# Fitting an antibody to glutaredoxin-C11

How does an antibody cover a surface where oily side chains lie among charged ones? Burying hydrocarbon is favourable, but stripping water from a charge is costly unless a partner replaces it. This site on glutaredoxin-C11, from flowering plants, poses both problems at once.

Target sequence: MERIRDLSSKKAAVIFTKSSCCMCHSIKTLFYELGASPAIHELDKDPEGREMERALRALGSSNPAVPAVFVGGRYIGSAKDIISFHVDGSLKQMLKDAKAIWL

Starting antibody Fv: VH: EVQLVESGGGLVQPGGSLRLSCAASGFTSEASTMHWVRQAPGKGLEWVASIEYFFGMPSYADSVKGRFTISADTSKNTAYLQMNSLRAEDTAVYYCAREDFFYDSDSGSLLRRYYWGQGTLVTVSS VL: DIQMTQSPSSLSASVGDRVTITCRASQSSPHFLAWYQQKPGKAPKLLIYSASNLQSGVPSRFSGSRSGTDFTLTISSLQPEDFATYYCQQDRFYYGIWTFGQGTKVEIK

Folding the sequences together gives this model.
Amino acid sequence: MERIRDLSSKKAAVIFTKSSCCMCHSIKTLFYELGASPAIHELDKDPEGREMERALRALGSSNPAVPAVFVGGRYIGSAKDIISFHVDGSLKQMLKDAKAIWL
Amino acid sequence: EVQLVESGGGLVQPGGSLRLSCAASGFTSEASTMHWVRQAPGKGLEWVASIEYFFGMPSYADSVKGRFTISADTSKNTAYLQMNSLRAEDTAVYYCAREDFFYDSDSGSLLRRYYWGQGTLVTVSS
Amino acid sequence: DIQMTQSPSSLSASVGDRVTITCRASQSSPHFLAWYQQKPGKAPKLLIYSASNLQSGVPSRFSGSRSGTDFTLTISSLQPEDFATYYCQQDRFYYGIWTFGQGTKVEIK
Repeated sequence: MERIRDLSSKKAAVIFTKSSCCMCHSIKTLFYELGASPAIHELDKDPEGREMERALRALGSSNPAVPAVFVGGRYIGSAKDIISFHVDGSLKQMLKDAKAIWL
Repeated sequence: EVQLVESGGGLVQPGGSLRLSCAASGFTSEASTMHWVRQAPGKGLEWVASIEYFFGMPSYADSVKGRFTISADTSKNTAYLQMNSLRAEDTAVYYCAREDFFYDSDSGSLLRRYYWGQGTLVTVSS
Repeated sequence: DIQMTQSPSSLSASVGDRVTITCRASQSSPHFLAWYQQKPGKAPKLLIYSASNLQSGVPSRFSGSRSGTDFTLTISSLQPEDFATYYCQQDRFYYGIWTFGQGTKVEIK
């Protein structure tokens, strides 16, 4: 929990992922296409990865533990939520407000 | 079964201080944000402050920045609003409210639901 | 900052009328908009969450919809207990910020 708080609060956009996660790659690609440079934290490469995965699952309720997306230091959802926000235009606005993108 | 109860309202002179409490019970979600909202007599609703449990990070309306401090004691399921340098325009009923996530299996998305207390009156008058 | 422009500020209507209240957001945002009913001396009562979801225990004559940055609360057939003030509330959860519309007072014609 404390490590997630530290990692997620230090960057305008942060995505927690696992190497085997297809949707994680899709969400990363979407962020790059929007002009963001999110910090990527791969749980399977972190010694505390299992504990972080448990915490992210608890944080997201019924959401998958990954991808876990943070913007402006706040959890905003997993893959389905991000796609929904992208379709309605609010993802781009969130990223602009958090200064994760400029235009 | 979900319940939010505000307390700590009362009469205070301008420049004074007051601390409001919001006790929560019956909640099962671990992800939540507690909010304070006020309503001056005959006026609309005005958001005041929030604290998000996961980070413990507060947010404030411009009208109260530097004067009000929101905090939480998660062991007691209680949020607090410390109000300093009170002004006549701070006179209002103060509500606490809770914002929870829930997963909607039909849509496969996180939705947000809101719960409100009954309010506590703060009067700032000389 | 997002501003919520709610209209009308007041309206007069008769029992049985169809009533429509609109909130417009000044910029694109997540669809986490709520509608509340408030009667004098009472806390706001949640009617609609996430733009169009009816809160449990709220009569089905209430509905919410969204078109872009425009959000609408509709009461299909106004009842005597529906005379109240209504507020919209935008939830910018990514900043922990709520923004309320100015309110709409619904009065007896």

Every structure and outcome here is a computer prediction of binding, and none is measured. Numbering runs sequentially along each chain rather than by an antibody scheme. A script picks the swaps, and each variant is built on and compared with the running best, initially the starting design.

## Heavy-chain CDR-H2 and light-chain CDR-L3

Heavy-chain E52 grazes target R74, and heavy-chain F55 rests against target R5 and F70. Light-chain Y95 hydrogen-bonds to target R74 and D97. Which way does heavy-chain E52D+F55D with light-chain Y95W shift affinity?

Result: Downward, in the prediction. No reliable pose emerges, so there are no new contacts to inspect.

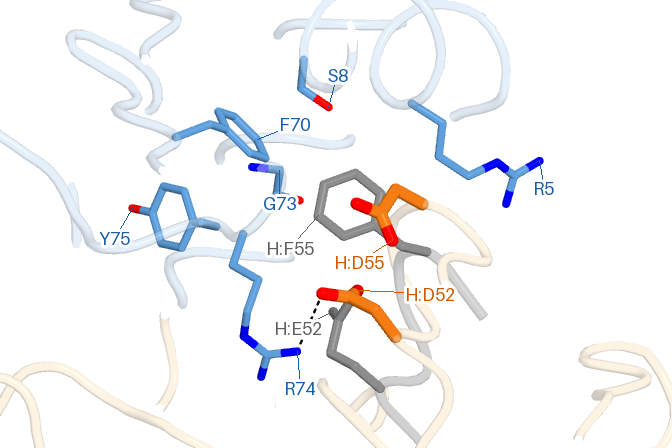
Heavy-chain E52D+F55D near target R5, F70 and R74, with old side chains gray, new ones orange and target residues blue. Throughout, dashed lines are the polar contacts of just the one model drawn; only those that persist from model to model count as bonds in the text.

Light-chain F93 sits against an apolar patch of target I76, F85 and M94. Is binding gained or reduced with light-chain F93V?

Result: Predicted binding is reduced, and the pose is uncertain. In this version of the loop, the smaller valine may cover the patch poorly.

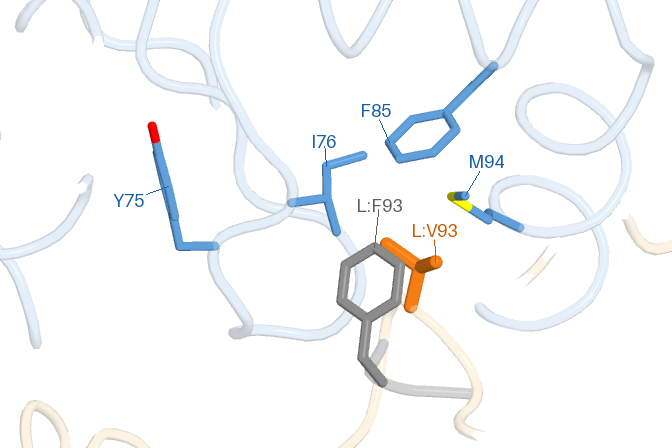
Light-chain F93V beside target I76, F85 and M94.

Heavy-chain F54 touches target M1 and L59 and makes a backbone hydrogen bond to target R5, while heavy-chain Y103 meets target S62. Does heavy-chain F54L+Y103P favour binding or disfavour it?

Result: Disfavours it, as modelled, with no settled pose. Losing either ring could matter, as could proline's constraint on the backbone.

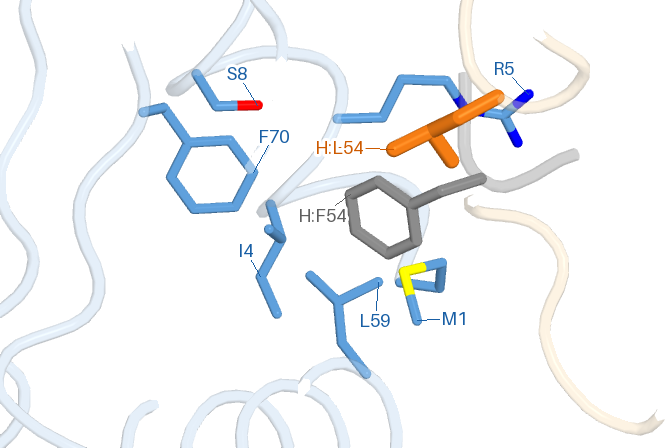
Heavy-chain F54L among target M1, R5, L59 and F70.

## Across the loops of both chains

Heavy-chain F54 lies on target M1 and L59, and heavy-chain S59 hydrogen-bonds to target R74. Heavy-chain G108 skims target K80, while heavy-chain L110 contacts target N63 and D81. True or false: heavy-chain F54Y+S59W+G108S+L110W would cost some binding.

Result: True, predicted binding is lost. Every swap adds bulk, so crowding is plausible, though no dependable structure shows it.

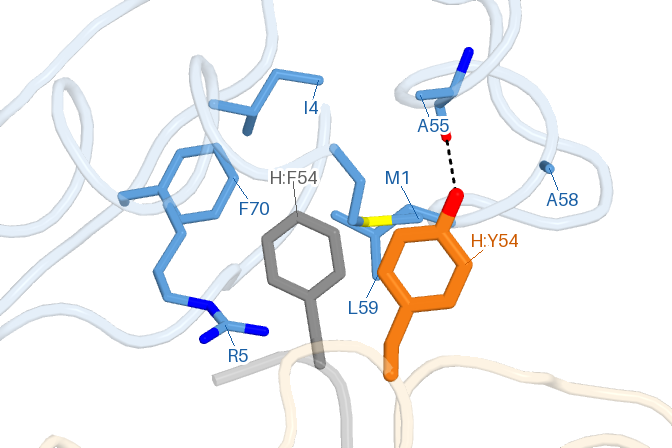
Heavy-chain F54Y near target M1, R5 and L59.

Heavy-chain G108 borders target K80, light-chain F93 covers the apolar patch, and light-chain Y94 contacts target R74 and M94. Claim: heavy-chain G108A with light-chain F93I+Y94L binds about as well as the running best. True or false?

Result: False; the variant is predicted to bind worse, and its placement is unclear. Hydrophobic character alone may not replace the two rings here.

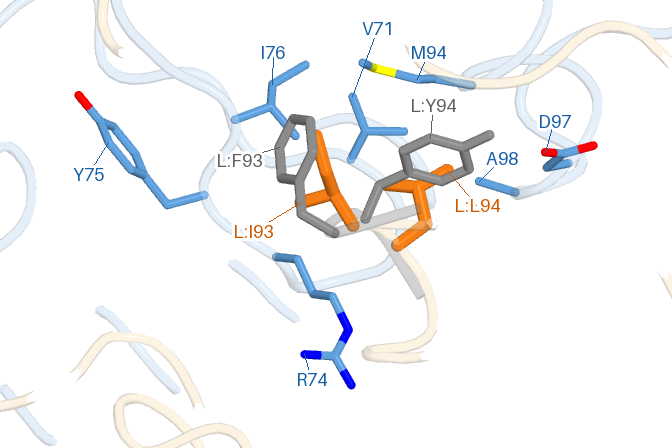
Light-chain F93I+Y94L beside target R74, I76 and M94.

Heavy-chain F55 meets target R5 and F70, and heavy-chain Y103 meets target S62. Light-chain S28 hydrogen-bonds to the backbone of target D88, and light-chain F93 occupies the apolar patch. What consequence does heavy-chain F55R+Y103F with light-chain S28T+F93L have?

Result: Computed binding becomes weaker. The new arginine might repel target R5, but without a trustworthy pose that is conjecture.

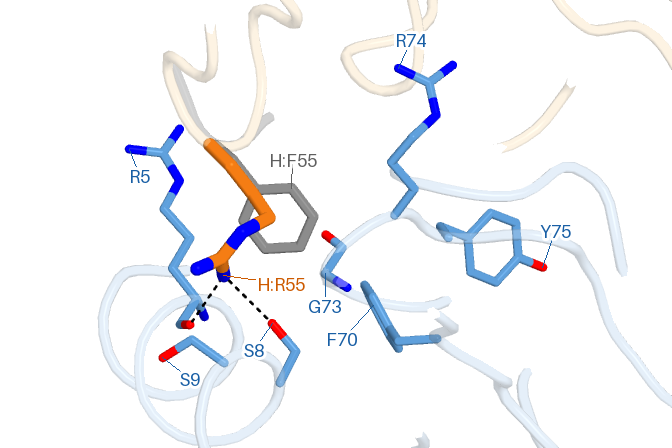
Heavy-chain F55R near target R5, F70 and R74.

Heavy-chain S59, Y103 and G108 reach target R74, S62 and, faintly, K80, respectively. Predict the direction in which heavy-chain S59Q+Y103G+G108D shifts affinity.

Result: Downward; affinity is expected to drop, and the geometry is unresolved. Adding one glycine and removing another could change the shape of CDR-H3.

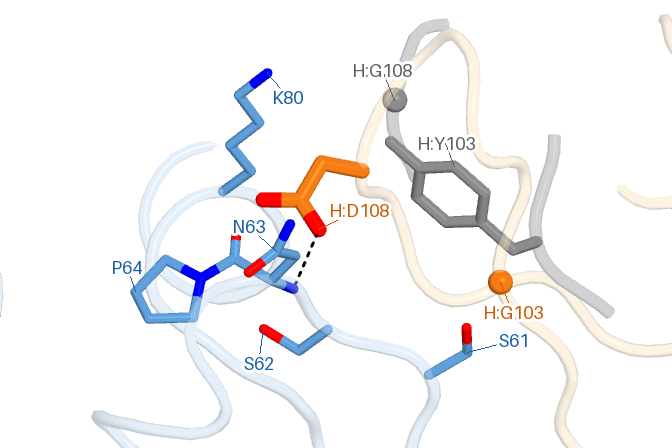
Heavy-chain Y103G+G108D with target S62, N63 and K80.

Heavy-chain F54 and F55 together cover target M1, R5, L59 and F70. Heavy-chain G108 brushes target K80, and light-chain S28 hydrogen-bonds to target D88. Is binding gained or reduced with heavy-chain F54M+F55E+G108D and light-chain S28Y?

Result: Reduced, by prediction, with no clear pose. Placing acids near the target's basic residues apparently does not guarantee useful pairing.

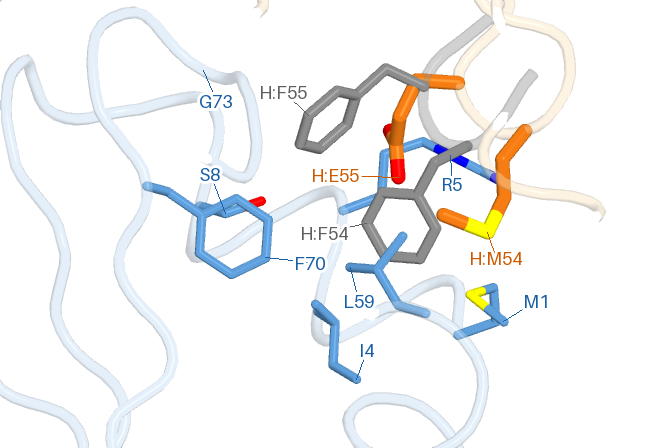
Heavy-chain F54M+F55E, overlaid on the earlier design's pose, near target M1, R5 and F70.

## Heavy-chain CDR-H3 and the surrounding loops

Heavy-chain F102 has no persistent contact with the target. Does heavy-chain F102Y favour binding or disfavour it?

Result: Favours it, in the prediction, and this variant becomes the running best. The tyrosine makes no lasting contact either, although light-chain P30 now reaches target M94. The effect may be indirect; the contacts do not really explain it.

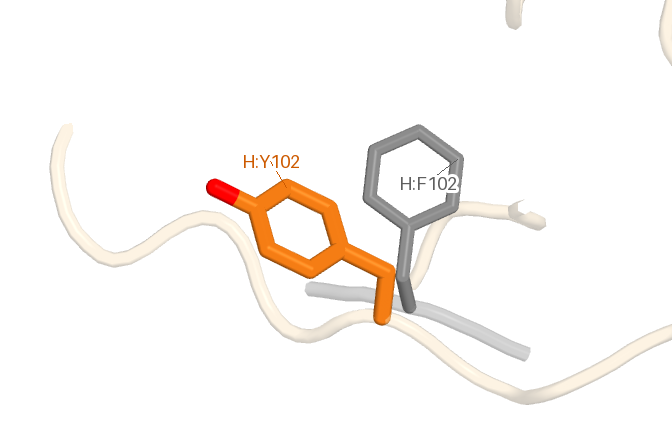
Heavy-chain F102Y, with no target residue near enough to draw.

Heavy-chain S107 only just reaches target K80. True or false: heavy-chain S107T would cost some binding.

Result: True, and the predicted loss is large. With no reliable pose, the contacts cannot explain why one methyl group costs so much in this setting.

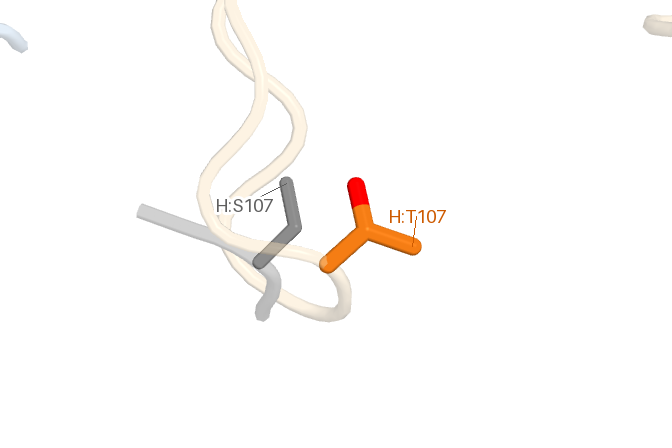
Heavy-chain S107T, with no target residue in drawing range.

Light-chain F93 still lies against target I76, F85 and M94. Claim: with heavy-chain Y102 in place, the light-chain F93V variant and the running best bind about equally. True or false?

Result: False; modelled binding is far worse and the pose doubtful. The heavy-chain tyrosine apparently does not help this loop accept valine.

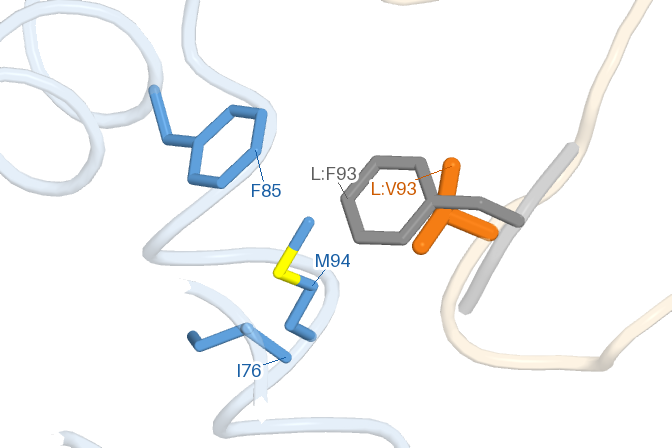
Light-chain F93V facing target I76, F85 and M94.

Heavy-chain S29 has no regular partner, heavy-chain F55 touches target R5, F70 and G73, and heavy-chain Y103 touches target S62. Light-chain G96 grazes target R74. What does heavy-chain S29N+F55M+Y103V with light-chain G96S do to binding?

Result: Predicted binding becomes much weaker, without a settled arrangement. Every variant replacing heavy-chain Y103 has lost ground, which suggests its ring is useful, though none isolates it.

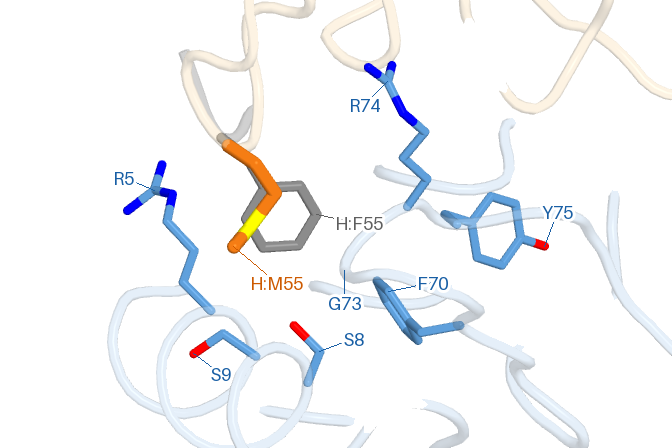
Heavy-chain F55M near target R5, F70 and G73.

Heavy-chain S29 lacks a stable contact, and heavy-chain F101 leans on target Y75. Heavy-chain S109 and light-chain S28 skim target D81 and D88, respectively. Which way does heavy-chain S29V+F101Y+S109H with light-chain S28Y shift affinity?

Result: Steeply downward, as computed. All four side chains grow and may crowd the interface, but the pose is too uncertain to tell.

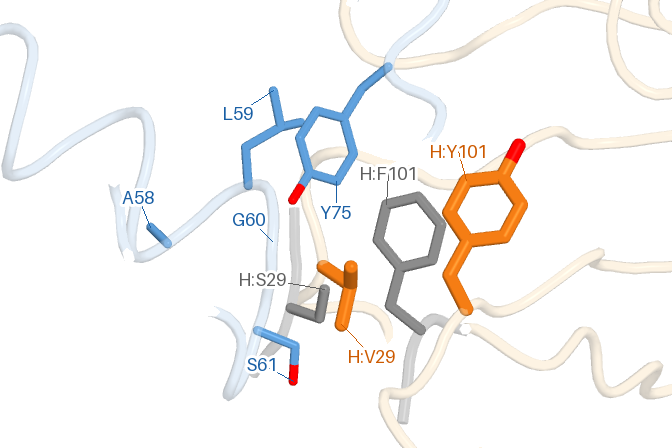
Heavy-chain S29V+F101Y with target L59, S61 and Y75.

Heavy-chain S29 again has no firm partner, while heavy-chain F55 covers target R5, F70 and G73. Heavy-chain F101 meets target Y75, and heavy-chain S107 brushes target K80. Is binding gained or reduced with heavy-chain S29A+F55L+F101L+S107T?

Result: Gained, by a large predicted margin, and all four swaps carry forward. Heavy-chain L101 keeps target Y75 and adds a backbone hydrogen bond to target S61, while heavy-chain T107 makes one to target K80. Heavy-chain L55 gives up target F70, which heavy-chain F54 picks up. Heavy-chain A29 stays unengaged, but heavy-chain E30 reaches target M1; light-chain P30 leaves target M94.

The loops may be seating differently, though no single swap can take the credit. Notice that heavy-chain S107T, so damaging alone, belongs to this set.

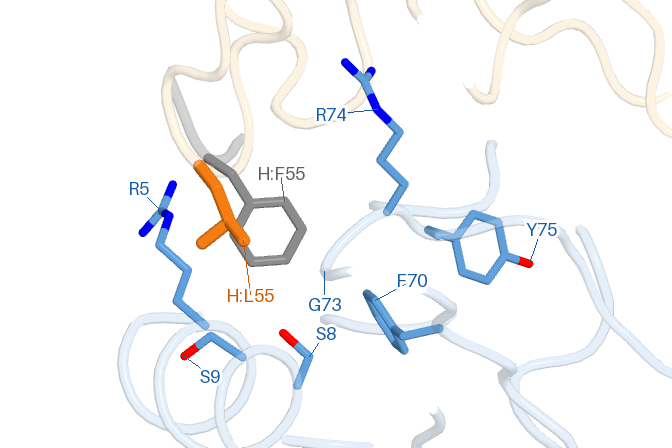
Heavy-chain F55L beside target R5, F70 and G73.

## The apolar patch and the strand around target R74

Heavy-chain L101 now engages target S61 and Y75, and light-chain F93 covers target I76, F85 and M94. Does heavy-chain L101V with light-chain F93V favour binding or disfavour it?

Result: Strongly disfavours it, as modelled, leaving no convincing pose. Valine is shorter and branches nearer the backbone, so packing may suffer at either site in this context.

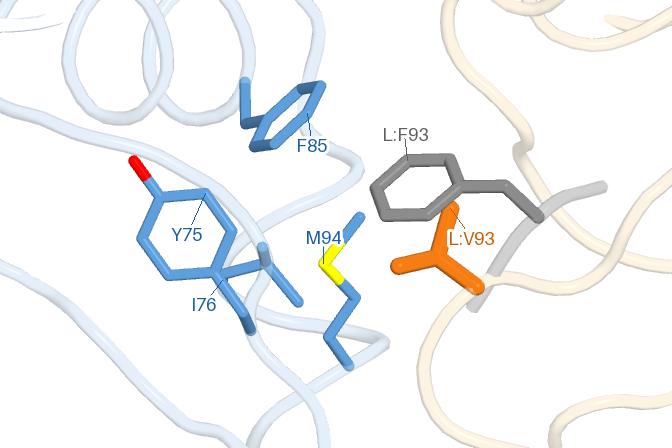
Light-chain F93V near target Y75, I76, F85 and M94.

Light-chain P30 rests on target S90, while heavy-chain L101 and light-chain F93 hold the contacts just described. True or false: heavy-chain L101V with light-chain P30S+F93V would cost some binding.

Result: True, much predicted binding is lost, and placement is again unreliable. Exchanging rigid proline for serine does not seem to rescue the two valines.

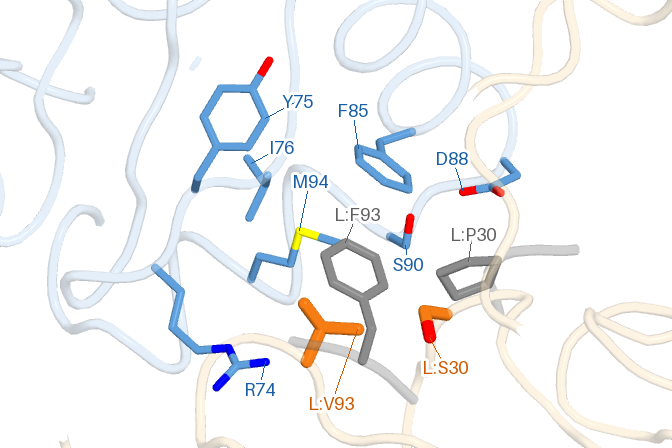
Light-chain P30S+F93V with target I76, F85, S90 and M94.

Heavy-chain L55 touches target R5 and G73, heavy-chain M57 lies against target R74, and light-chain H31 grazes target D88. Claim: heavy-chain L55S+M57I with light-chain H31K binds about as well as the running best. True or false?

Result: False; the variant is predicted to bind better and becomes the running best. Heavy-chain S55 merely skims target G73, heavy-chain I57 covers target G73 and R74, and light-chain K31 hardly reaches target D88.

Target R74 gains a salt bridge from heavy-chain E52 and a hydrogen bond from heavy-chain S59, and light-chain S28 meets target G89. Better pairing of the arginine may outweigh the packing lost between heavy-chain Y103 and target P64, and between light-chain Y94 and target V71 and R74.

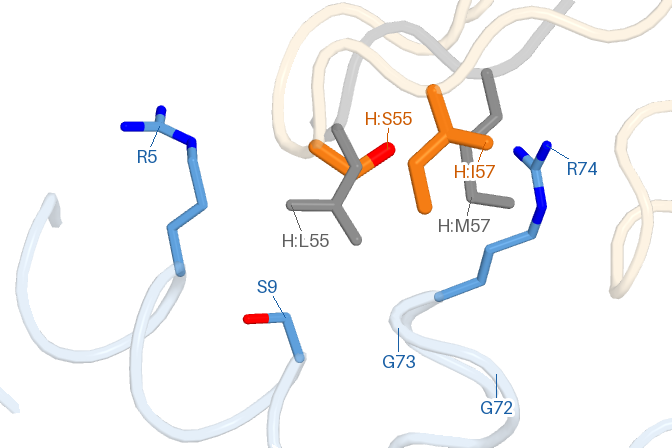
Heavy-chain L55S+M57I near target R5, G73 and R74.

Light-chain F93 sits on target I76, F85 and M94. Light-chain Y95 lies against target D97 and hydrogen-bonds to target R74 and the backbone of target D97 and A98. What consequence does light-chain F93V+Y95P have?

Result: Predicted binding becomes stronger, and both swaps are kept. Light-chain V93 retains the apolar patch and adds a backbone hydrogen bond to target R74. Light-chain P95 still touches target D97, without the tyrosine's hydrogen bonds.

Target R74 changes partners. It loses heavy-chain I57 and S59 and the backbone bond from light-chain Y94, but gains a hydrogen bond from heavy-chain T33, packing from heavy-chain E52 and a salt bridge from heavy-chain E99. Proline may shape the loop to suit valine, although the swaps inherited from the previous variant could also explain the reversal.

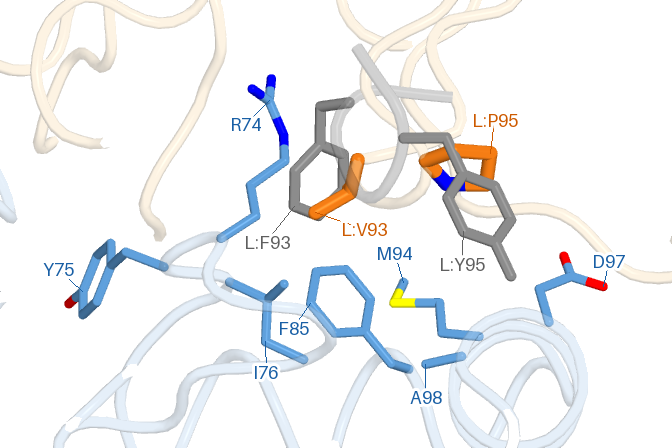
Light-chain F93V+Y95P beside target R74, I76, F85, M94 and D97.

## The whole interface

This last variant is the best overall, predicted to bind far better than the start, with a confidently modelled interface.

Final sequence: VH: EVQLVESGGGLVQPGGSLRLSCAASGFTAEASTMHWVRQAPGKGLEWVASIEYFSGIPSYADSVKGRFTISADTSKNTAYLQMNSLRAEDTAVYYCAREDLYYDSDTGSLLRRYYWGQGTLVTVSS VL: DIQMTQSPSSLSASVGDRVTITCRASQSSPKFLAWYQQKPGKAPKLLIYSASNLQSGVPSRFSGSRSGTDFTLTISSLQPEDFATYYCQQDRVYPGIWTFGQGTKVEIK

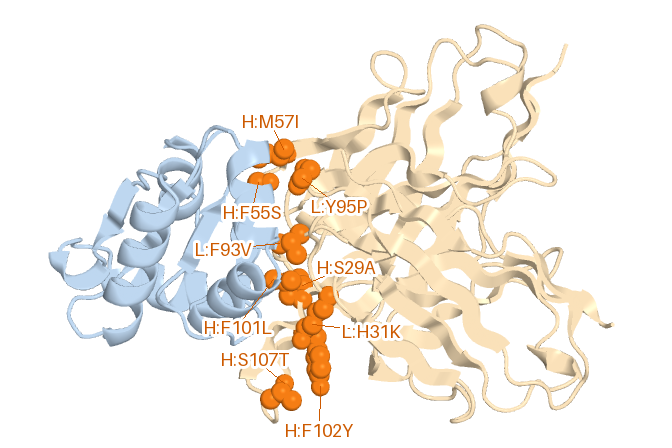
The whole final complex, with the target pale blue, the binder pale orange and side chains that differ from the start as orange spheres.

So what does this target want? The predictions favour acidic and polar partners around target R74, here heavy-chain E52, E99 and T33, even with the like charge of heavy-chain R112 nearby. Target D88 and D97 take basic partners, light-chain R66 and R92.

They also favour apolar cover: heavy-chain F54 over target M1, I4, L59 and F70, heavy-chain L101 on target Y75, and light-chain V93 on target I76, F85 and M94. Light-chain F32 and Y94 add aromatic packing alongside. Heavy-chain position 55 can do without its ring.

The predictions argue against replacing heavy-chain F54, Y103 or G108, or charging heavy-chain position 55, although that evidence comes only from combined swaps. They also warn against lifting a swap out of its context: light-chain F93V and heavy-chain S107T each lower predicted binding alone, yet both belong to the best design.